Client: The target is pyruvate kinase from Bacillota, possibly just one domain, and the site spans several strands and a helix.

Target sequence: MKGIIDRFEGDIAVIELENNEFIDVNISDLPKNISTGDVIELLDGKINLCIDETKHKKQAIEDLMDELFE

Starting nanobody: QVQLQESGGGLVQPGGSLRLSCAASGFITAASILSWVRQAPGEGREWVSSIDRNGDSTYYADSVKGRFTIARDNVKNTLYLLMDSLKSDDTAVYYCARVNLLTLEIESWGQGTQVTVSS

A model of the two together, with the target as the first chain:
Amino acid sequence: MKGIIDRFEGDIAVIELENNEFIDVNISDLPKNISTGDVIELLDGKINLCIDETKHKKQAIEDLMDELFE
Amino acid sequence: QVQLQESGGGLVQPGGSLRLSCAASGFITAASILSWVRQAPGEGREWVSSIDRNGDSTYYADSVKGRFTIARDNVKNTLYLLMDSLKSDDTAVYYCARVNLLTLEIESWGQGTQVTVSS
Repeated sequence: MKGIIDRFEGDIAVIELENNEFIDVNISDLPKNISTGDVIELLDGKINLCIDETKHKKQAIEDLMDELFE
Repeated sequence: QVQLQESGGGLVQPGGSLRLSCAASGFITAASILSWVRQAPGEGREWVSSIDRNGDSTYYADSVKGRFTIARDNVKNTLYLLMDSLKSDDTAVYYCARVNLLTLEIESWGQGTQVTVSS
């Protein structure tokens, strides 16, 4: 399941999930140097940063918008 | 639930300027891409510009680059489109829309505001 880092509240990262639910995760459980807007993957209770998907989505947004709004 | 309301359209001469506003109600998240889309009479919808929630990244269609500026006021929860050097080809109904980056779907959009560029 994928999510995106929504915001930080102290030592907690608030993550929005694909099902529109929000979860709170300790920053200590996250990869180093995370930022709001980073895409993460939640797999078997482990959280991984999706660097390629984060970069790909941002760089391809113009193409995506052209596809969505024909 | 996010509700979107466009305003600021009108009649303007070629070369003129106009600022559109989109008031959003509800919570805008990091998954949201806020967008302007336009539709001319008898044509399909055309993407114009997008901005992420924090305003860190802006995106423009080639047809408007250098003439339009997208901006967001997070305090007012309002999206803006500053249009300069308007041309007759810019005549359309302009909509704001919220797209979800995780699902890649259009979650909501407004009822539109008419922009007419005519002598």

Numbering each chain sequentially, where do they meet?

Consultant: The binder's T29, A30, R53 and L102 sit against the strands, around the target's I4, D6 and E16. Its I33, V37, W47, Y59, V99, L101, I106 and W109 cover a hydrophobic stretch along and beyond the helix, including target I61, M65 and F69. All structures and outcomes here are predictions, not measurements.

Client: How should the first round, T103R with L104R, rank against the start?

Consultant: Above it, in predicted binding. In CDR3, T103 only grazed target E18, whereas R103 hydrogen-bonds to target N20. L104 made little contact, but R104 lies against target L64 and forms a salt bridge with E67. Arginine plausibly suits this acidic surface, and both substitutions carry forward.

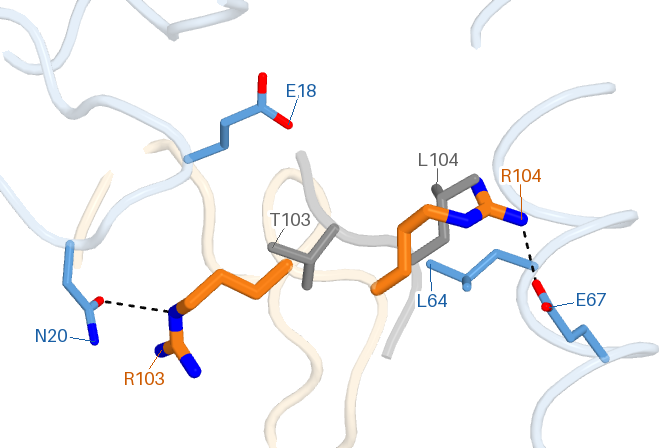
T103R and L104R near E18, N20, L64 and E67, with old side chains gray, new ones orange and target residues blue. Each close-up shows one of several predicted models, with close polar atoms joined by dashes; some don't hold up in repeat predictions, and the text doesn't count them.

Client: Describe the binding consequence of L102D.

Consultant: Decline, predicted to be steep. L102 in CDR3 nestles against target K2, G3, I4, E16, L17 and E18. The variant cannot be placed reliably, but aspartate probably sacrifices that packing and repels the glutamates.

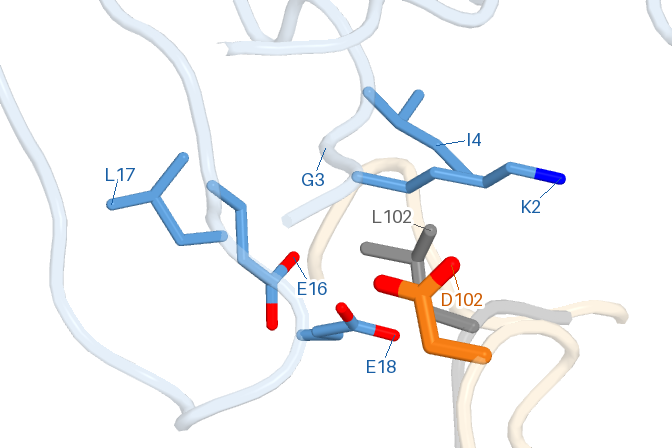
L102D beside target K2 to I4 and E16 to E18.

Client: True or false: with A30M, the binder falls behind the best design so far.

Consultant: False; it should bind about as well. This CDR1 position keeps its backbone hydrogen bond to target D6, and methionine also reaches T36 without evident benefit. Alanine stays.

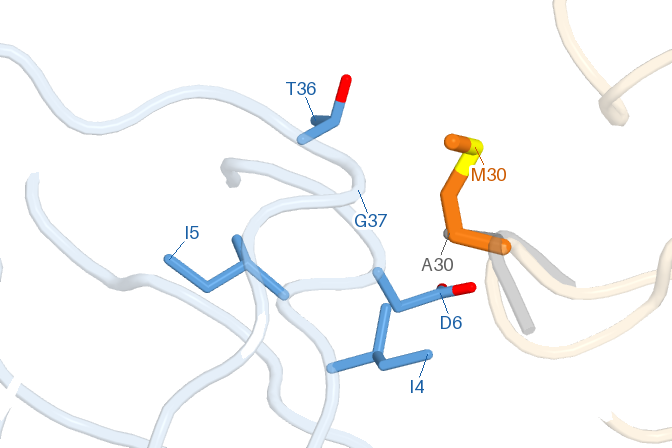
A30M near target D6 and T36.

Client: Claim: A31T with L102I makes a better binder. Agree or disagree?

Consultant: Disagree; it is predicted to bind worse. A31 in CDR1 only brushed target I4 and E16, while L102 was well packed. With no dependable structure for the variant, neither substitution can take the blame alone.

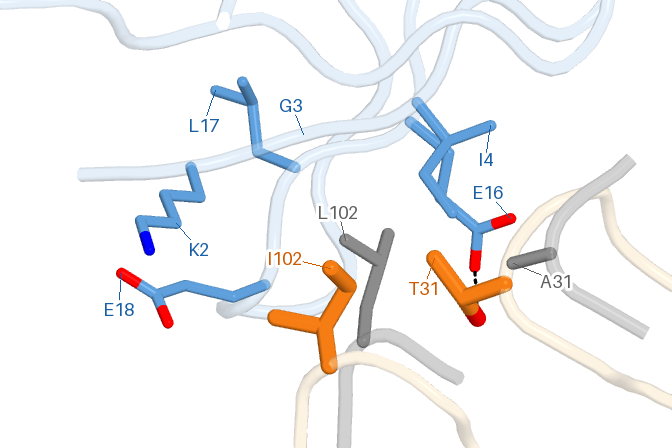
A31T and L102I around target I4, E16 and E18.

Client: Quick question: does I106V improve binding?

Consultant: Yes, predicted binding goes up, and valine is kept. The smaller CDR3 side chain gives up target L68 but holds F69, while binder N100 gains a hydrogen bond to target E16. The loop may settle more favorably.

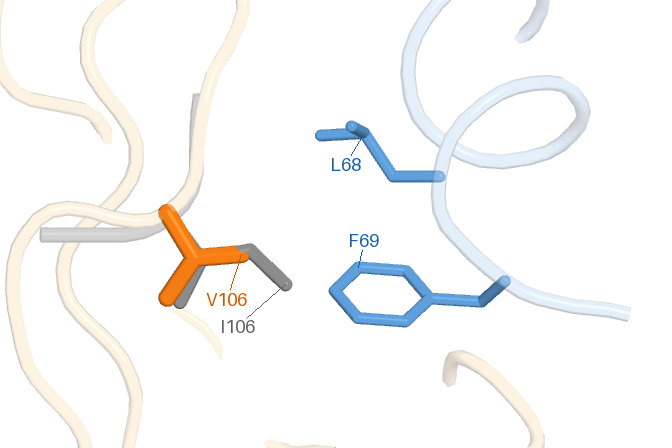
I106V beside target L68 and F69.

Client: Would L102K be a step backward?

Consultant: Yes, modelled binding worsens sharply. No trustworthy arrangement emerges to replace leucine's fit against the strands. Since both charges fail despite the nearby target glutamates, this spot seems to need hydrophobic packing.

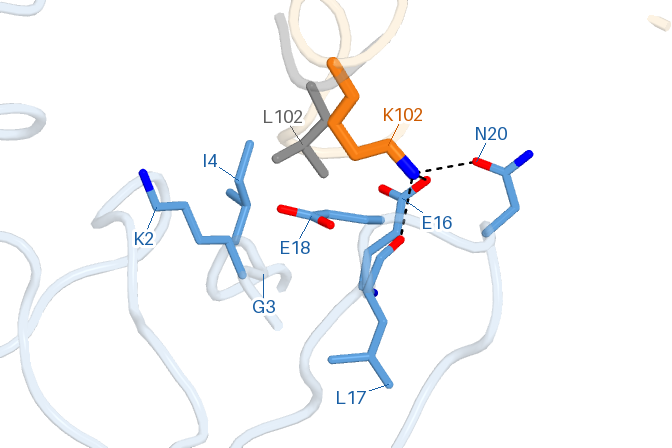
L102K among target K2, I4, E16 and E18.

Client: How should V99I with N100T rank against the best design so far?

Consultant: Level with it, by prediction, so neither is adopted. In CDR3, I99 extends from target M65 to L68 and F69, but T100 loses the hydrogen bond to E16. The gain and loss may cancel.

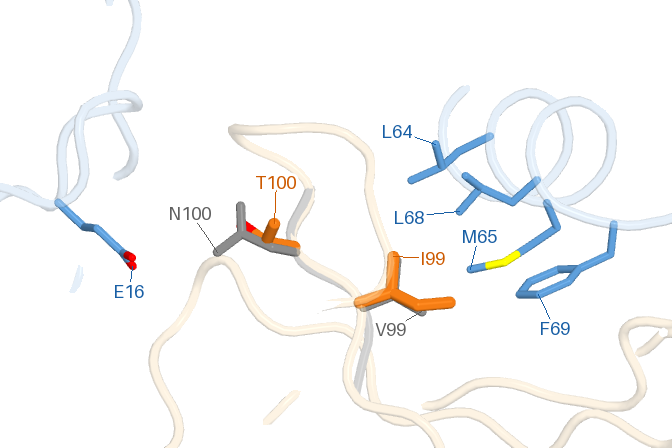
V99I and N100T with target E16, M65, L68 and F69.

Client: What is the effect of N54D on binding?

Consultant: None, as computed. N54 in CDR2 scarcely reached target T36; aspartate hydrogen-bonds to it, but that brings no clear advantage and N54 remains.

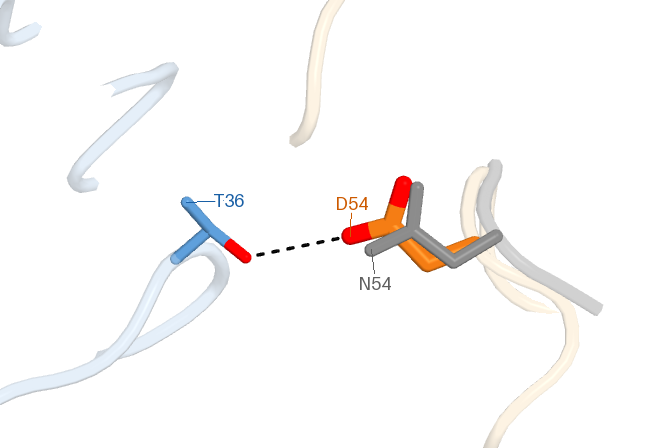
N54D next to target T36.

Client: True or false: with T29S and D52N, the binder no longer binds as well.

Consultant: True, it is expected to bind less well. In CDR1, serine keeps the hydrogen bond to target E16 but loses threonine's packing against E16 and F22. In CDR2, position 52 loses a marginal contact with target K57. The missing methyl group may matter, though this round doesn't isolate it.

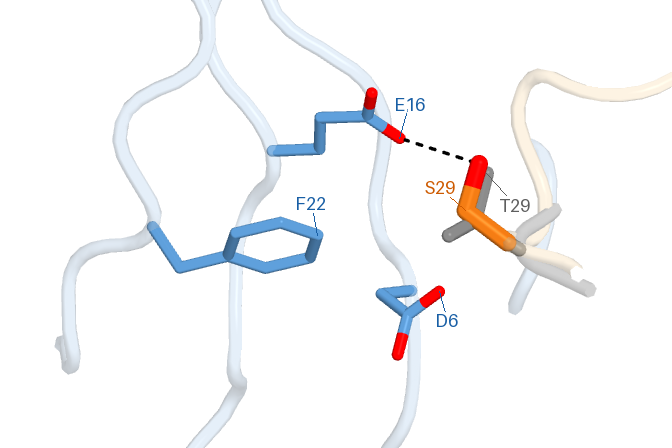
T29S near target D6, E16 and F22.

Client: Claim: R103S with R104L beats the best design so far. Agree?

Consultant: Disagree; predicted binding is weaker. In that design, R103 has a salt bridge to target E16 as well as its bond to N20, and serine keeps neither. Leucine still meets target L64 but cannot pair with E67. Lost charge pairing is a likely cause.

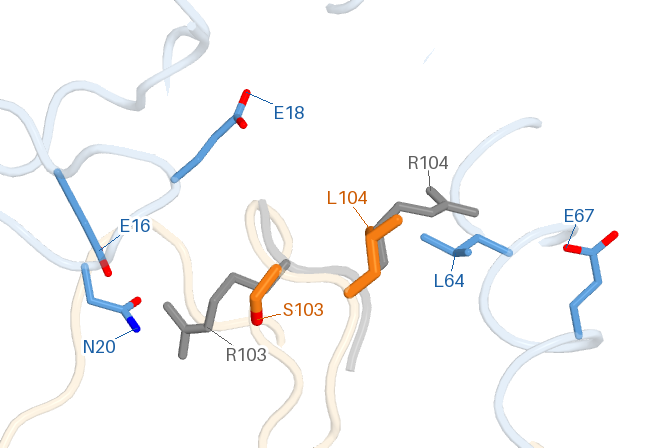
R103S and R104L with target E16, N20, L64 and E67.

Client: Does A31D with S50L make it bind better?

Consultant: No, it is predicted to bind far worse. A31 lay just within reach of target I4 and E16, as did S50 in CDR2 with target M65. The variant has no reliable placement; repulsion from aspartate and crowding by leucine are both possible.

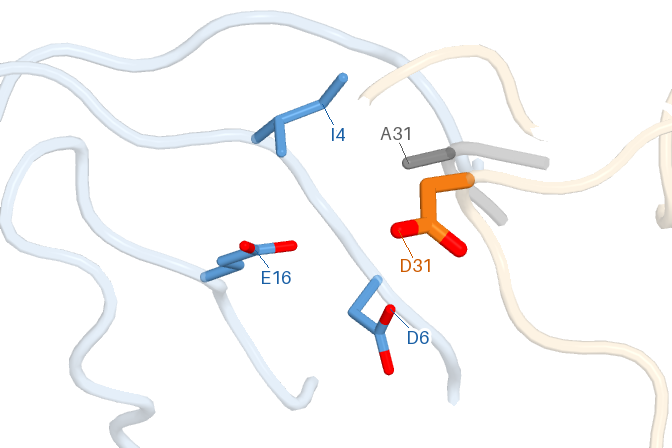
A31D near target I4, D6 and E16.

Client: Would R103Y with R104Q be a step backward?

Consultant: Yes, a large one in predicted binding. Tyrosine hydrogen-bonds to target N20 and glutamine rests on L64, but the salt bridges to E16 and E67 vanish, as does binder N100's bond to E16. Neutral contacts seem poor replacements, though they don't explain why this fares worse than serine and leucine.

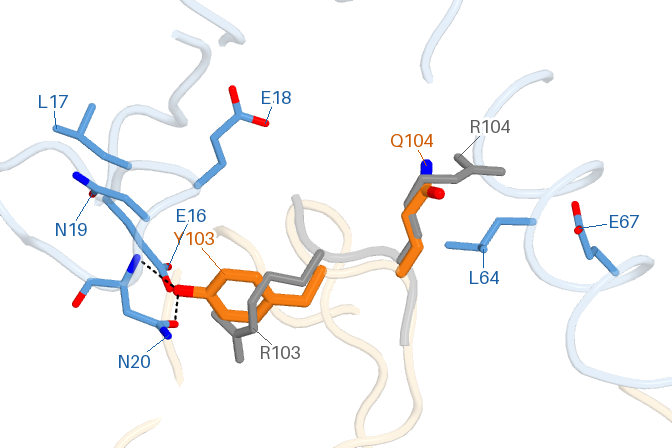
R103Y and R104Q with target E16, E18, N20, L64 and E67.

Client: Where should R103T alone rank?

Consultant: Below the best design so far, in modelled binding. Threonine loses the salt bridge to target E16 and the hydrogen bond to N20. With R104 untouched, this suggests R103 contributes in its own right.

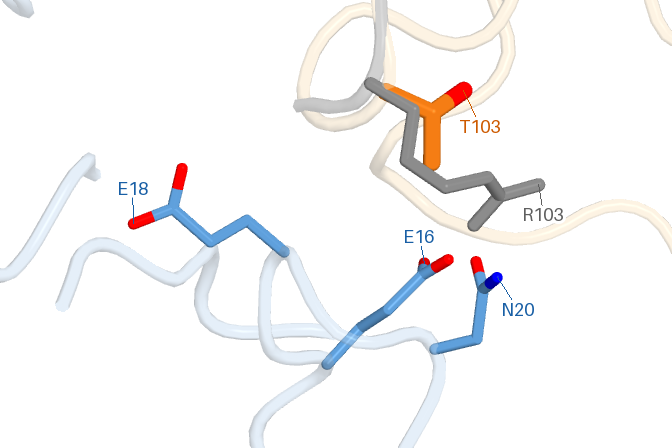
R103T beside target E16, E18 and N20.

Client: Give a verdict on the binding consequence of R53Y with Y59W.

Consultant: None is predicted, and the pair is dropped. In CDR2, Y53 trades arginine's salt bridge and hydrogen bond with target D6 for contact with T36. W59 keeps target K58 and I61, adding E62 and a hydrogen bond to K58's backbone, which may compensate.

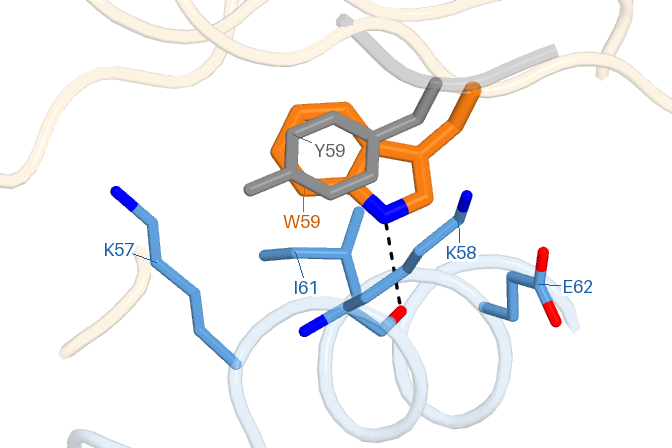
Y59W along target K57, K58, I61 and E62.

Client: True or false: N100H with L102D weakens binding.

Consultant: True, and greatly, in the prediction. H100 loses the hydrogen bond to target E16, and D102 retains only E18 from leucine's patch. Binder R103 also loses its salt bridge. Aspartate at 102 was already damaging alone, so histidine's share is unclear.

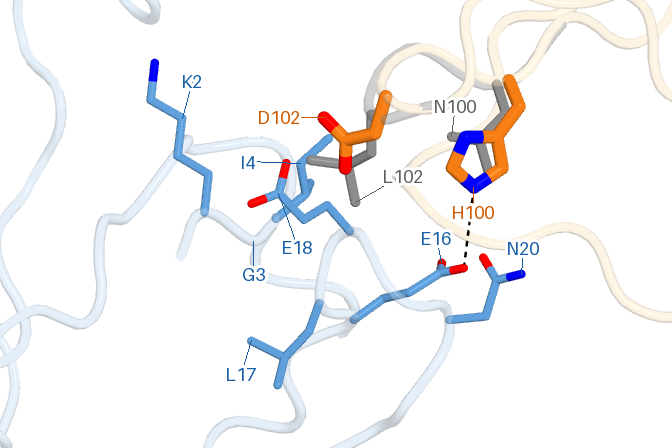
N100H and L102D around target I4, E16, E18 and N20.

Client: Claim: R104F gives a better binder. Agree or disagree?

Consultant: Disagree; computed binding is worse. Phenylalanine shifts to target A60, abandoning L64 and the E67 salt bridge, and binder R45 loses its backbone hydrogen bond with target E70. Hydrophobic bulk apparently cannot replace arginine's reach and charge.

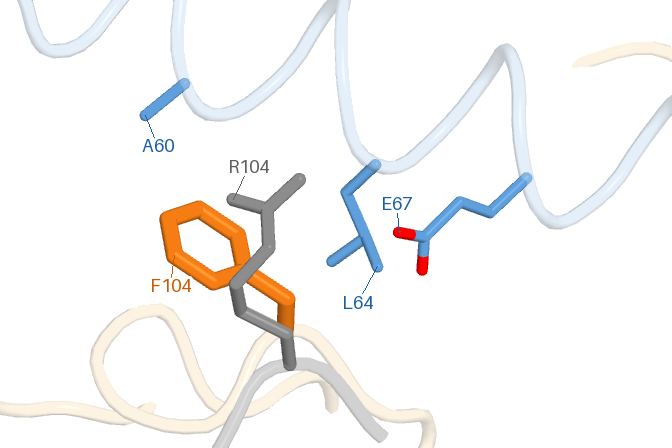
R104F near target A60, L64 and E67.

Client: Quick question: does T29E help binding?

Consultant: No, predicted binding drops. Glutamate still lies against target E16 and F22, but threonine's hydrogen bond to E16 gives way to neighboring negative charges, which probably repel.

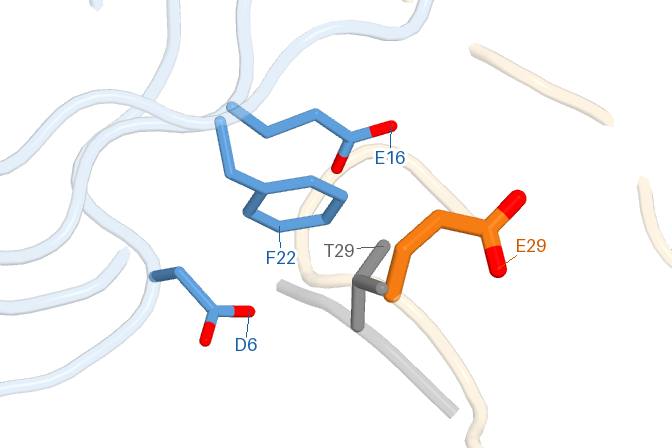
T29E beside target D6, E16 and F22.

Client: Would S32D with I33L be a step backward?

Consultant: No, a predicted step forward, and both are kept. In CDR1, position 33 moves from target M65 to I61, and binder A31 now settles against target I4. Position 32 has no lasting target contact before or after, so the contacts don't clearly explain the gain.

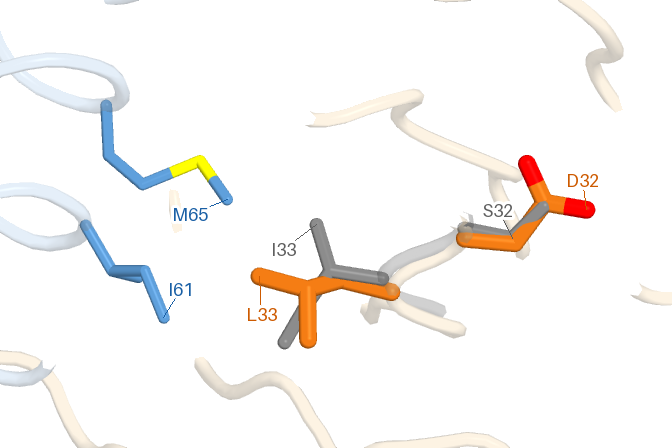
S32D and I33L with target I61 and M65.

Client: Which design is best overall?

Consultant: The one carrying S32D, I33L, T103R, L104R and I106V. It is predicted to bind far better than the start, with moderate confidence in its interface.

Final sequence: QVQLQESGGGLVQPGGSLRLSCAASGFITAADLLSWVRQAPGEGREWVSSIDRNGDSTYYADSVKGRFTIARDNVKNTLYLLMDSLKSDDTAVYYCARVNLLRREVESWGQGTQVTVSS

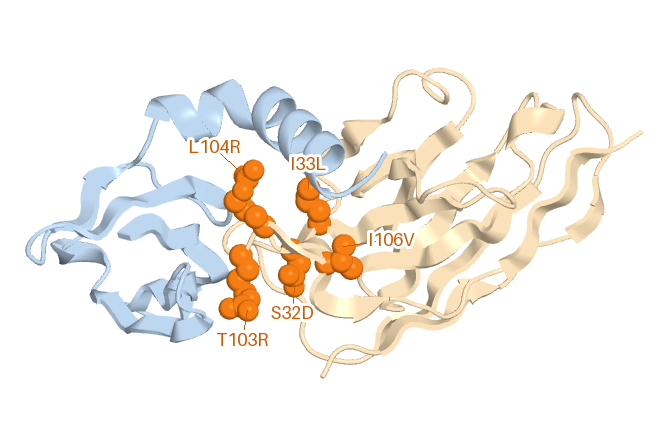
The final complex, with the target pale blue, the binder pale orange and side chains changed from the start as orange spheres.

Client: What does this target want from a binder?

Consultant: The predictions favor hydrophobic packing bordered by positive charge. On the binder, that means leucine at 102 against the strands, arginine at 103 near target E16 and N20, and arginine at 104 spanning target L64 and E67. Threonine at 29 offers both a hydrogen bond and packing, and N100 also bonds to target E16.

Along the helix and beyond, the favored design covers target I61, M65 and F69 with nonpolar and aromatic side chains: L33, V37, W47, Y59, V99, L101, V106 and W109. Valine is preferred to isoleucine at 106, while L33 is supported only together with D32.

The predictions argue against either charge at binder position 102, neutral replacements for the arginines at 103 and 104, and glutamate at 29 facing target E16. Extra contacts with target T36 bring no predicted gain.